The binder covered a methionine-rich helical surface on its target, a PhnB-like domain-containing protein, and reached onto the neighbouring strands and loops.

Target sequence: MATKTDNKLVTCLWFDHGEARKAAEFYAATFPDSHVGPAMTAGADYPGGHRGTELTVEFTVLGRAFVGLNGGPNFKPNEAISFQVYTDDQEETDRYWNAIVSNGGQESECSWCKDRWGFSWQIVPRVLMEGMTHPDPAVAKRVMEAMMTMRKIDIATIEAAIAGKETADA

Starting minibinder, 85 residues: GEERKRQIRRKLEELDEFLQEIDEQGGPTEAQHRELLKRLVDLVAAIAAANSTELADLFFEVAEKHDIPAPLQYWAQRYLAVHMR

Structure prediction before any mutation:
């Protein structure tokens, strides 16, 4: 589903092993407002593929425009770029996290994980950010203490960390 | 004050030594990992309360030296950005 508007920014993801389409399909199945769009085929042989195979696959993730490039083995993603996805409840958090990790991905710490292709994701419930940025530093410290022991974020634990300060002297 | 910052600096030196021990043994034990997380949180909060950009810079210098994982450095940066003036 390619946009017809003047959308000038498109995120290009580099893939090895011709996997751009598989990634696009995975993201489209995982996130809302996400779809696989047109492909363009290679006009000549190159390190990432053969003439006539898919060079690029357009797609959207959470309404944002992407292109997957079957560029071959020369570049690998790292933590210098990550996709931060805010979530509204535990079910949504679990759904995205488990989809990524259970389909060839890898857990990291403190809301971070990597997908099967090595791209970094942060699955961040809004309450975690509210807690980490709380104006009372005692609350923020408690939230940070709780979060630092987690991989996938447990919202109830974060809410308990926040609430302990807010109920103290009311 | 000056005494609080001196204590923080000493704790940063102790963290550097602790991480050096972990590096030399090829990685932390489970108990060392829990202790590391505790030290990181306590230091970040103390640096923010002391409002010291010098100590914050030293903290990240130690973190970079010992390859502290990006998620931990990211959240330390976010905490300091919000809670230092």
């Amino acid at each position: 589903m390619a946009t017809k508007t003047d959308n000038k920014l498109v995120t290009c993801l580099w893939f090895d092993h011709g996997e751009a389409r598989k990634a696009a399909e995975f993201y489209a199945a995982t996130f809302p407002d996400s779809h696989v769009g047109p492909a363009m085929t290679a006009g000549a042989d190159y390190p990432g593929g053969h003439r006539g195979t898919e060079l690029t696959v357009e797609f959207t993730v959470l309404g944002r425009a992407f292109v997957g490039l079957n560029g071959g083995p020369n570049f690998k993603p790292n933590e210098a770029i990550s996709f931060q996805v805010y979530t509204d409840d535990q079910e949504e958090t679990d759904r995205y996290w488990n989809a990524i990790v259970s389909n060839g991905g890898q857990e990291s710490e403190c809301s971070w994980c990597k997908d099967r292709w090595g791209f970094s994701w942060q699955i961040v419930p809004r309450v975690l950010m509210e807690g980490m940025t709380h104006p009372d530093p005692a609350v923020a410290k408690r939230v940070m203490e709780a979060m630092m022991t987690m991989r996938k974020i447990d919202i109830a634990t974060i809410e308990a960390a926040i609430a302990g300060k807010e109920t103290a002297d009311a | 004050g000056e005494e609080r910052k001196r204590q923080i600096r000493r704790k940063l030196e102790e963290l550097d030594e602790f991480l050096q021990e972990i590096d030399e043994q090829g990685g932390p034990t489970e108990a060392q990992h829990r202790e590391l997380l505790k030290r990181l949180v306590d230091l970040v909060a103390a640096i923010a309360a002391a409002n010291s950009t010098e100590l914050a810079d030293l903290f990240f210098e130690v973190a970079e030296k010992h390859d502290i994982p990006a998620p931990l450095q990211y959240w330390a940066q976010r905490y300091l950005a919000v809670h230092m003036r």

Binder helices 2 and 4 formed the interface. Each trial made one or more swaps in the parent sequence, the best design up to that point. All structures and binding effects were computed rather than measured, and may be mistaken.

## Trial 1: Along helix 4

Ala70→Lys + Pro71→Leu + Arg78→Gln was predicted to compromise binding severely. In the parent sequence, Ala70 lay against target Glu79, Pro71 against target Glu109 and Trp112, and Arg78 against target Met129. The variant could not be placed reliably on the target, and no single swap could be blamed.

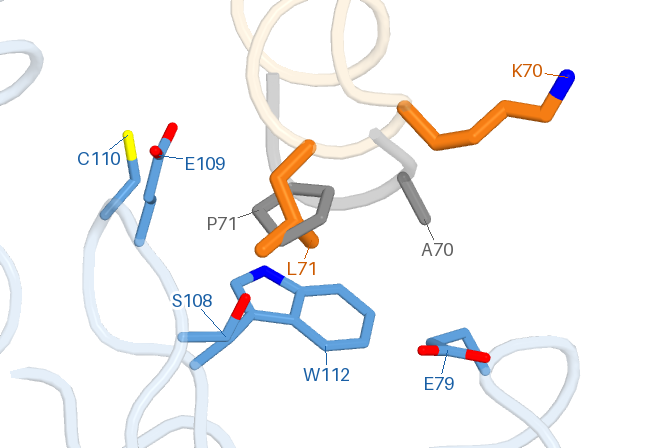
Pro71→Leu + Ala70→Lys near target Glu79, Glu109 and Trp112, with old side chains gray, new ones orange and target residues blue. The close-ups each come from a single predicted structure, whose polar contacts are dashed; the discussion ignores those that don't recur across predictions.

## Trial 2: Positions 33 and 82

The His33→Lys + Val82→Thr variant showed essentially unchanged predicted binding and was not kept. On helix 2, His33 had only grazed target Glu109. Lys33 formed a salt bridge with it but also approached the positive target Arg151, so attraction and repulsion may have cancelled. On helix 4, Thr82 rested on target Thr133, as the similarly shaped valine had.

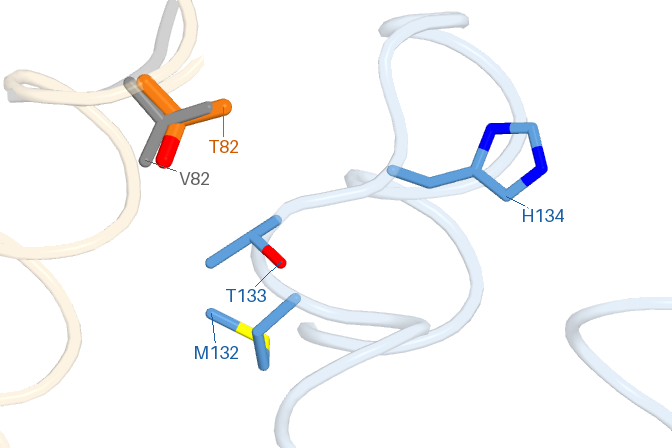
Val82→Thr beside target Met132, Thr133 and His134.

## Trial 3: Phenylalanine at 75

With Trp75→Phe, the binder was predicted to rank far below the parent sequence. From helix 4, the tryptophan had touched target Cys110, Leu128, Met129, Met132 and Met147 and hydrogen-bonded to the Cys110 backbone. Phenylalanine is smaller and lacks the ring NH, which may explain why no dependable binding arrangement emerged.

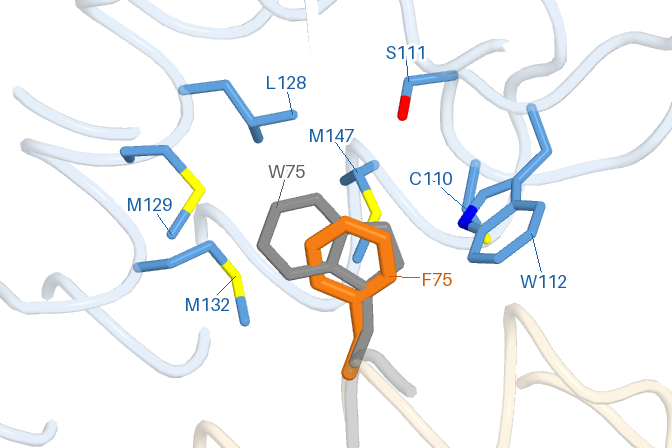
Trp75→Phe among target Cys110, Leu128, Met129, Met132 and Met147.

## Trial 4: Three neighbours in helix 2

After Leu40→Ala + Val41→Ser + Asp42→Glu, the modelled complex stayed about as strong as before. Ala40 lost contact with target Met148, Ser41 kept only target Met144 and Met148, and Glu42 lacked the old salt bridge to target Lys141. New contacts elsewhere may have compensated: binder Glu30 paired with target Arg151, and binder His33 settled against target Glu109. The parent sequence was retained.

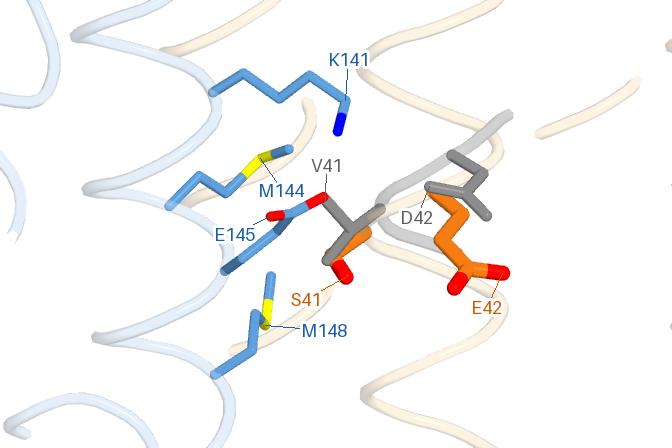
Val41→Ser + Asp42→Glu facing target Lys141, Met144, Glu145 and Met148.

## Trial 5: Positions 78 and 82

Arg78→Leu + Val82→Thr was expected to improve binding. Arg78 had touched target Met129, whereas Leu78 reached both Met129 and Met132, and a nonpolar side chain plausibly suited these methionines better. Thr82 stayed on target Thr133, while binder Tyr74 lost contact with target Gln122. Neither swap was tested alone, and both entered the parent sequence.

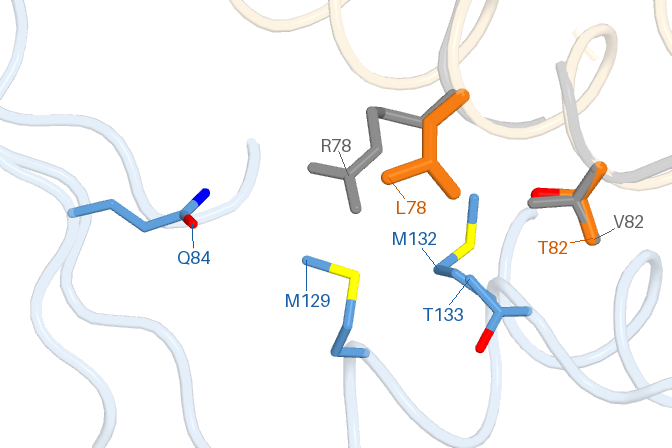
Arg78→Leu + Val82→Thr near target Met129, Met132 and Thr133.

## Trial 6: Tyrosine at 72

The Leu72→Tyr variant showed better predicted binding. The leucine, on helix 4, had touched only target Met148. Tyrosine kept that contact and extended to target Glu109 and Cys110, suggesting that its longer aromatic side chain bridged the target's helix and the nearby strand and loop. The swap was carried forward.

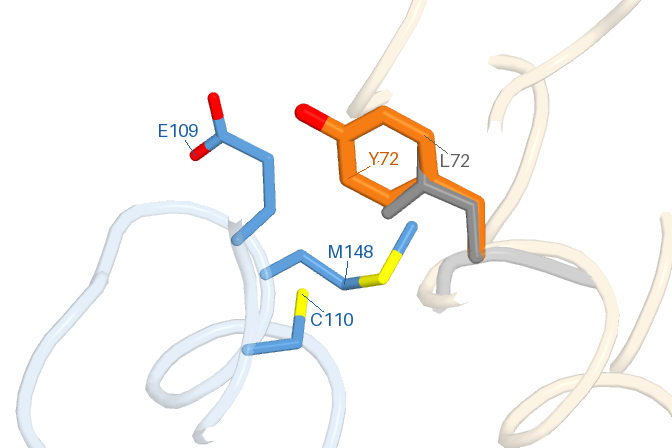
Leu72→Tyr beside target Glu109, Cys110 and Met148.

## Trial 7: Histidine at 79

With Tyr79→His, the binder ranked far below the parent sequence in computed binding. Tyr79, on helix 4, had covered target Met132, Ala140 and Met144 and hydrogen-bonded to the backbone of target Pro137. Histidine lost that bond and the Met132 contact. Binder Leu78 and His83 also parted from target Met132 and Ala140, respectively. The smaller, more polar ring probably fitted this nonpolar patch poorly.

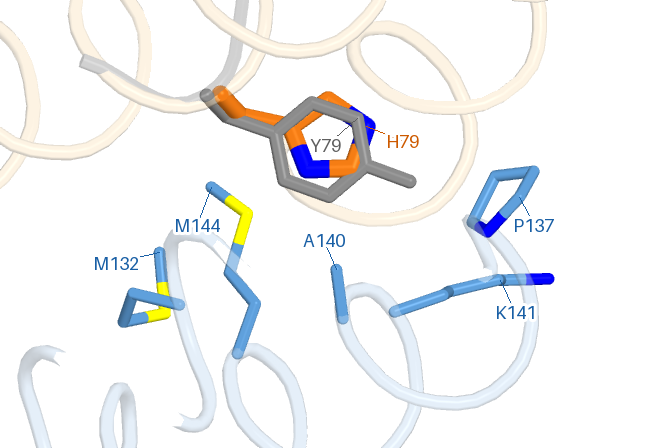
Tyr79→His among target Met132, Pro137, Ala140 and Met144.

## Trial 8: Positions 40, 42 and 79

Owing to Leu40→Lys + Asp42→Glu + Tyr79→His, the modelled complex weakened greatly, and no trustworthy placement was found. Lys40 put a charge where leucine had met target Met148, and Glu42 lengthened the salt-bridge partner of target Lys141. Because His79 had already been very costly alone, the other swaps could not be judged.

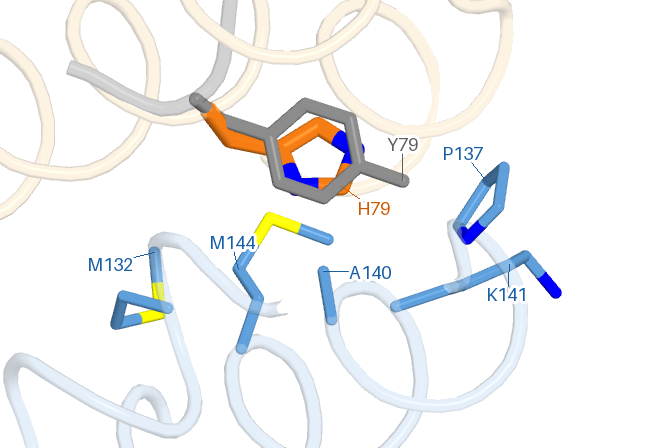
Tyr79→His near target Met132, Ala140, Lys141 and Met144.

## Trial 9: Positions 37 and 45

Leu37→Tyr + Ala45→Gln was predicted to impair binding sharply. Both helix 2 positions kept their partners: target Met148 and Thr149 for residue 37, and target Lys141 for residue 45. The new side chains were larger and more polar, but the contacts did not explain the loss.

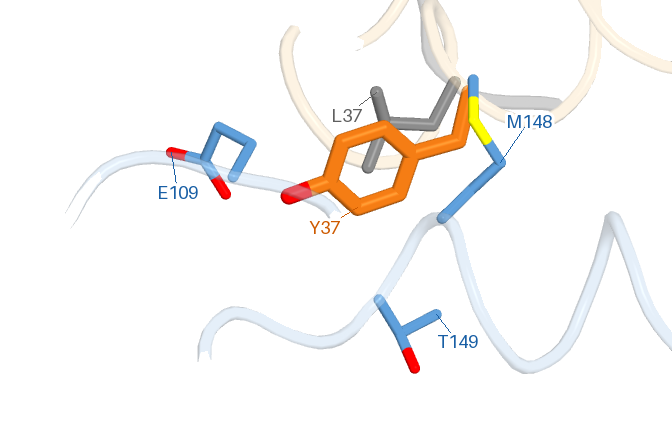
Leu37→Tyr beside target Glu109, Met148 and Thr149.

## Trial 10: Glutamine at 79

The Tyr79→Gln variant showed poorer predicted binding. Glutamine still touched target Met132, Ala140 and Met144, and hydrogen-bonded to the backbone of Ala140 instead of Pro137. As with histidine, binder Leu78 lost target Met132 and binder His83 lost target Ala140. A flexible amide seemed only a partial substitute for the broad tyrosine ring.

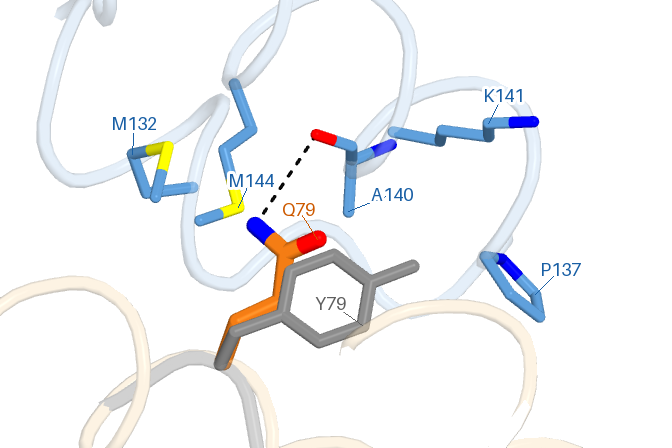
Tyr79→Gln among target Met132, Pro137, Ala140 and Met144.

## Trial 11: Isoleucine at 75

With Trp75→Ile, the binder was expected to rank far below the parent sequence. Isoleucine picked up target Met144 and Met148 but lost Leu128, Met129 and the hydrogen bond to Cys110. Binder Leu37 and Leu40 also came away from target Met148. Nonpolar character alone apparently could not replace tryptophan's shape and hydrogen bond.

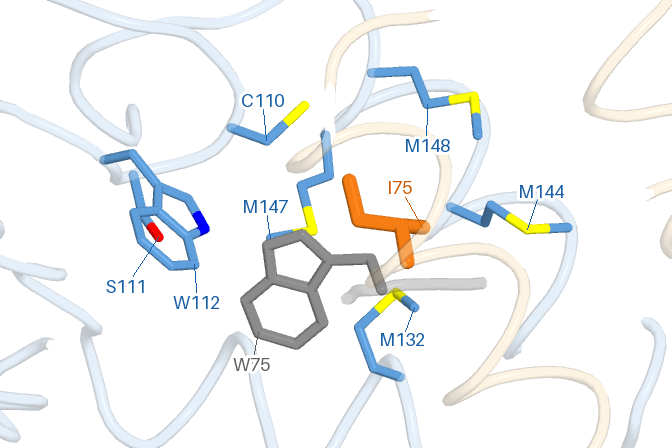
Trp75→Ile near target Cys110, Met132, Met144, Met147 and Met148.

## Trial 12: Positions 34, 40 and 79

Owing to Arg34→Lys + Leu40→Phe + Tyr79→Phe, the modelled complex strengthened. Position 34, on helix 2, made no lasting target contact before or after. Phe40 kept target Met148 and added Met144. Phe79 gave up the hydrogen bond to target Pro137 but preserved the ring's packing and added target Lys141, while binder Trp75 gained target Val124. Fuller nonpolar packing may have helped, though no swap was isolated. All three joined the parent sequence.

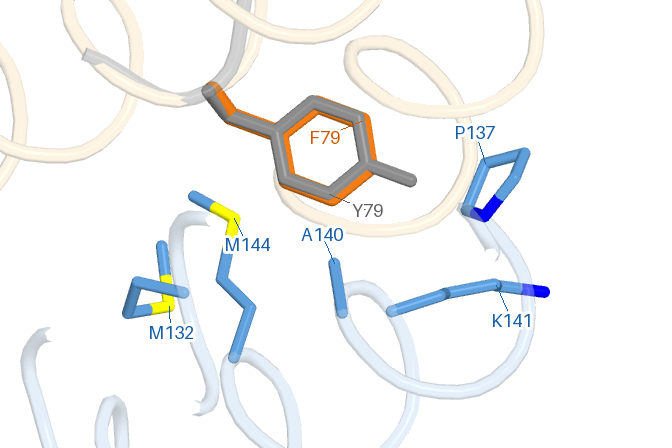
Tyr79→Phe among target Met132, Pro137, Ala140, Lys141 and Met144.

## Trial 13: Positions 42 and 79

Asp42→Trp + Phe79→Ala was predicted to compromise binding heavily. Trp42 lost the salt bridge to target Lys141 and found no stable partner, while Ala79 merely brushed target Met132 and Met144. Removing the ring probably left that patch poorly covered, but the two effects could not be separated.

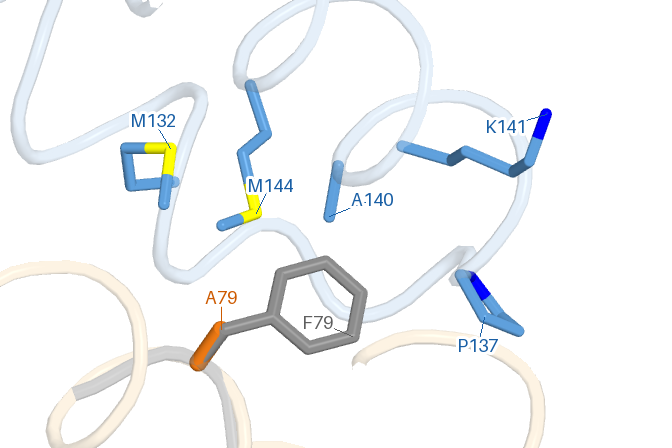
Phe79→Ala facing target Met132, Ala140, Lys141 and Met144.

## Trial 14: Positions 37 and 72

The Leu37→Lys + Tyr72→Gly variant showed far poorer computed binding, and its position on the target was uncertain. Lysine brought a charge where leucine had lain against target Met148 and Thr149. Glycine removed the ring spanning target Glu109, Cys110 and Met148, and may have loosened helix 4. Either swap could have contributed.

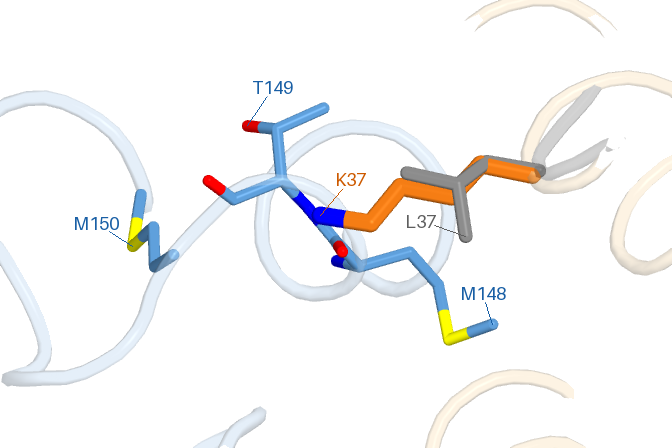
Leu37→Lys near target Met148, Thr149 and Met150, with the variant superimposed on the earlier design's pose.

## Trial 15: Position 75 revisited

With Trp75→Ile, now alongside Lys34, Phe40 and Phe79, the binder was predicted to rank far below the parent sequence. Isoleucine again contacted target Met144 and Met148, while losing Val124, Leu128, Met129 and the Cys110 hydrogen bond. Binder Phe40 also lost target Met144. The intervening swaps had apparently not made tryptophan dispensable.

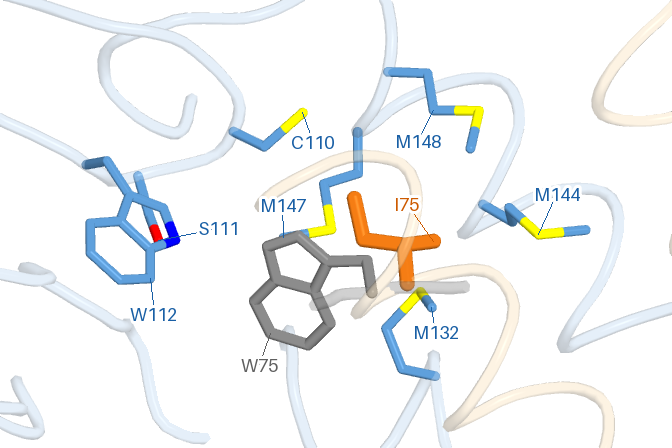
Trp75→Ile among target Cys110, Met132, Met144, Met147 and Met148.

## Trial 16: Leucine at 74

Owing to Tyr74→Leu, the modelled complex became much weaker. This helix 4 tyrosine had hydrogen-bonded to target Gln84 and leaned on target Trp112 and Gln122, all in strands. Leucine kept only Trp112, and binder Ala70, Trp75 and Leu78 also shed contacts. This partly polar site probably favored a ring tipped with a hydroxyl.

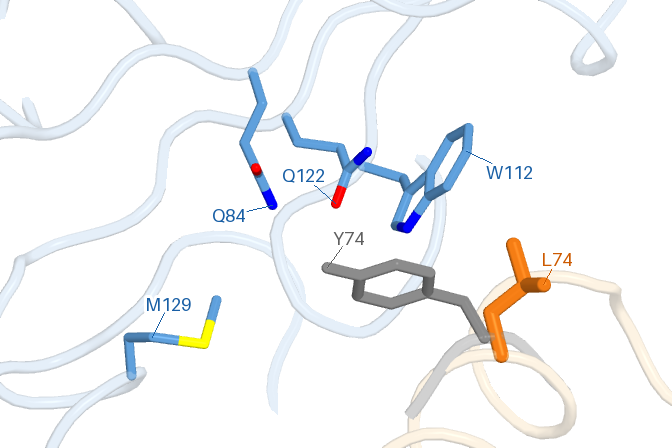
Tyr74→Leu beside target Gln84, Trp112 and Gln122.

## What the predictions favored

The best design came from trial 12 and was predicted to bind far better than the start. It carried Arg34→Lys + Leu40→Phe + Leu72→Tyr + Arg78→Leu + Tyr79→Phe + Val82→Thr.

Final sequence: GEERKRQIRRKLEELDEFLQEIDEQGGPTEAQHKELLKRFVDLVAAIAAANSTELADLFFEVAEKHDIPAPYQYWAQLFLATHMR

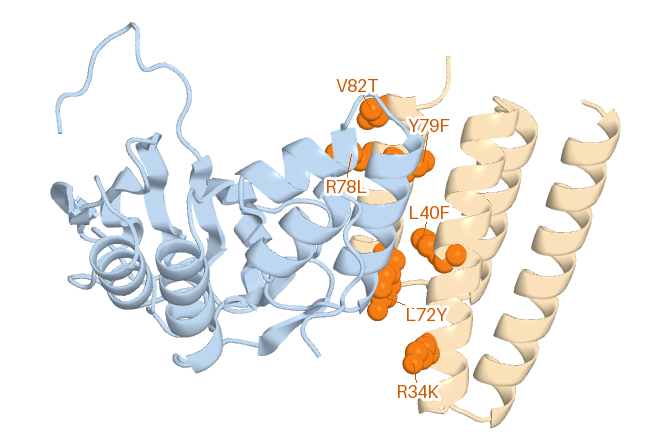
The whole final complex, with the target pale blue, the binder pale orange and side chains that differ from the start as orange spheres.

The predictions favored an aromatic face on binder helix 4. Tyr72 spanned target Glu109, Cys110 and Met148, and Tyr74 offered its hydroxyl to target Gln84. Trp75 combined packing among methionines with a hydrogen bond to the target backbone. Position 79 did best with phenylalanine or tyrosine over target Met132, Ala140 and Met144, where the ring seemed to matter more than the hydroxyl.

Around that core, the favored design placed nonpolar Leu37, Phe40 and Leu78 against target methionines, although these positions were changed only in combinations. Binder positions 40 to 42 tolerated one joint change, and position 82 accepted valine or threonine. The predictions argued against shrinking the side chains at 74, 75 or 79 and, less certainly, against glycine at 72, charge at 37 or added bulk at 37 and 45 together.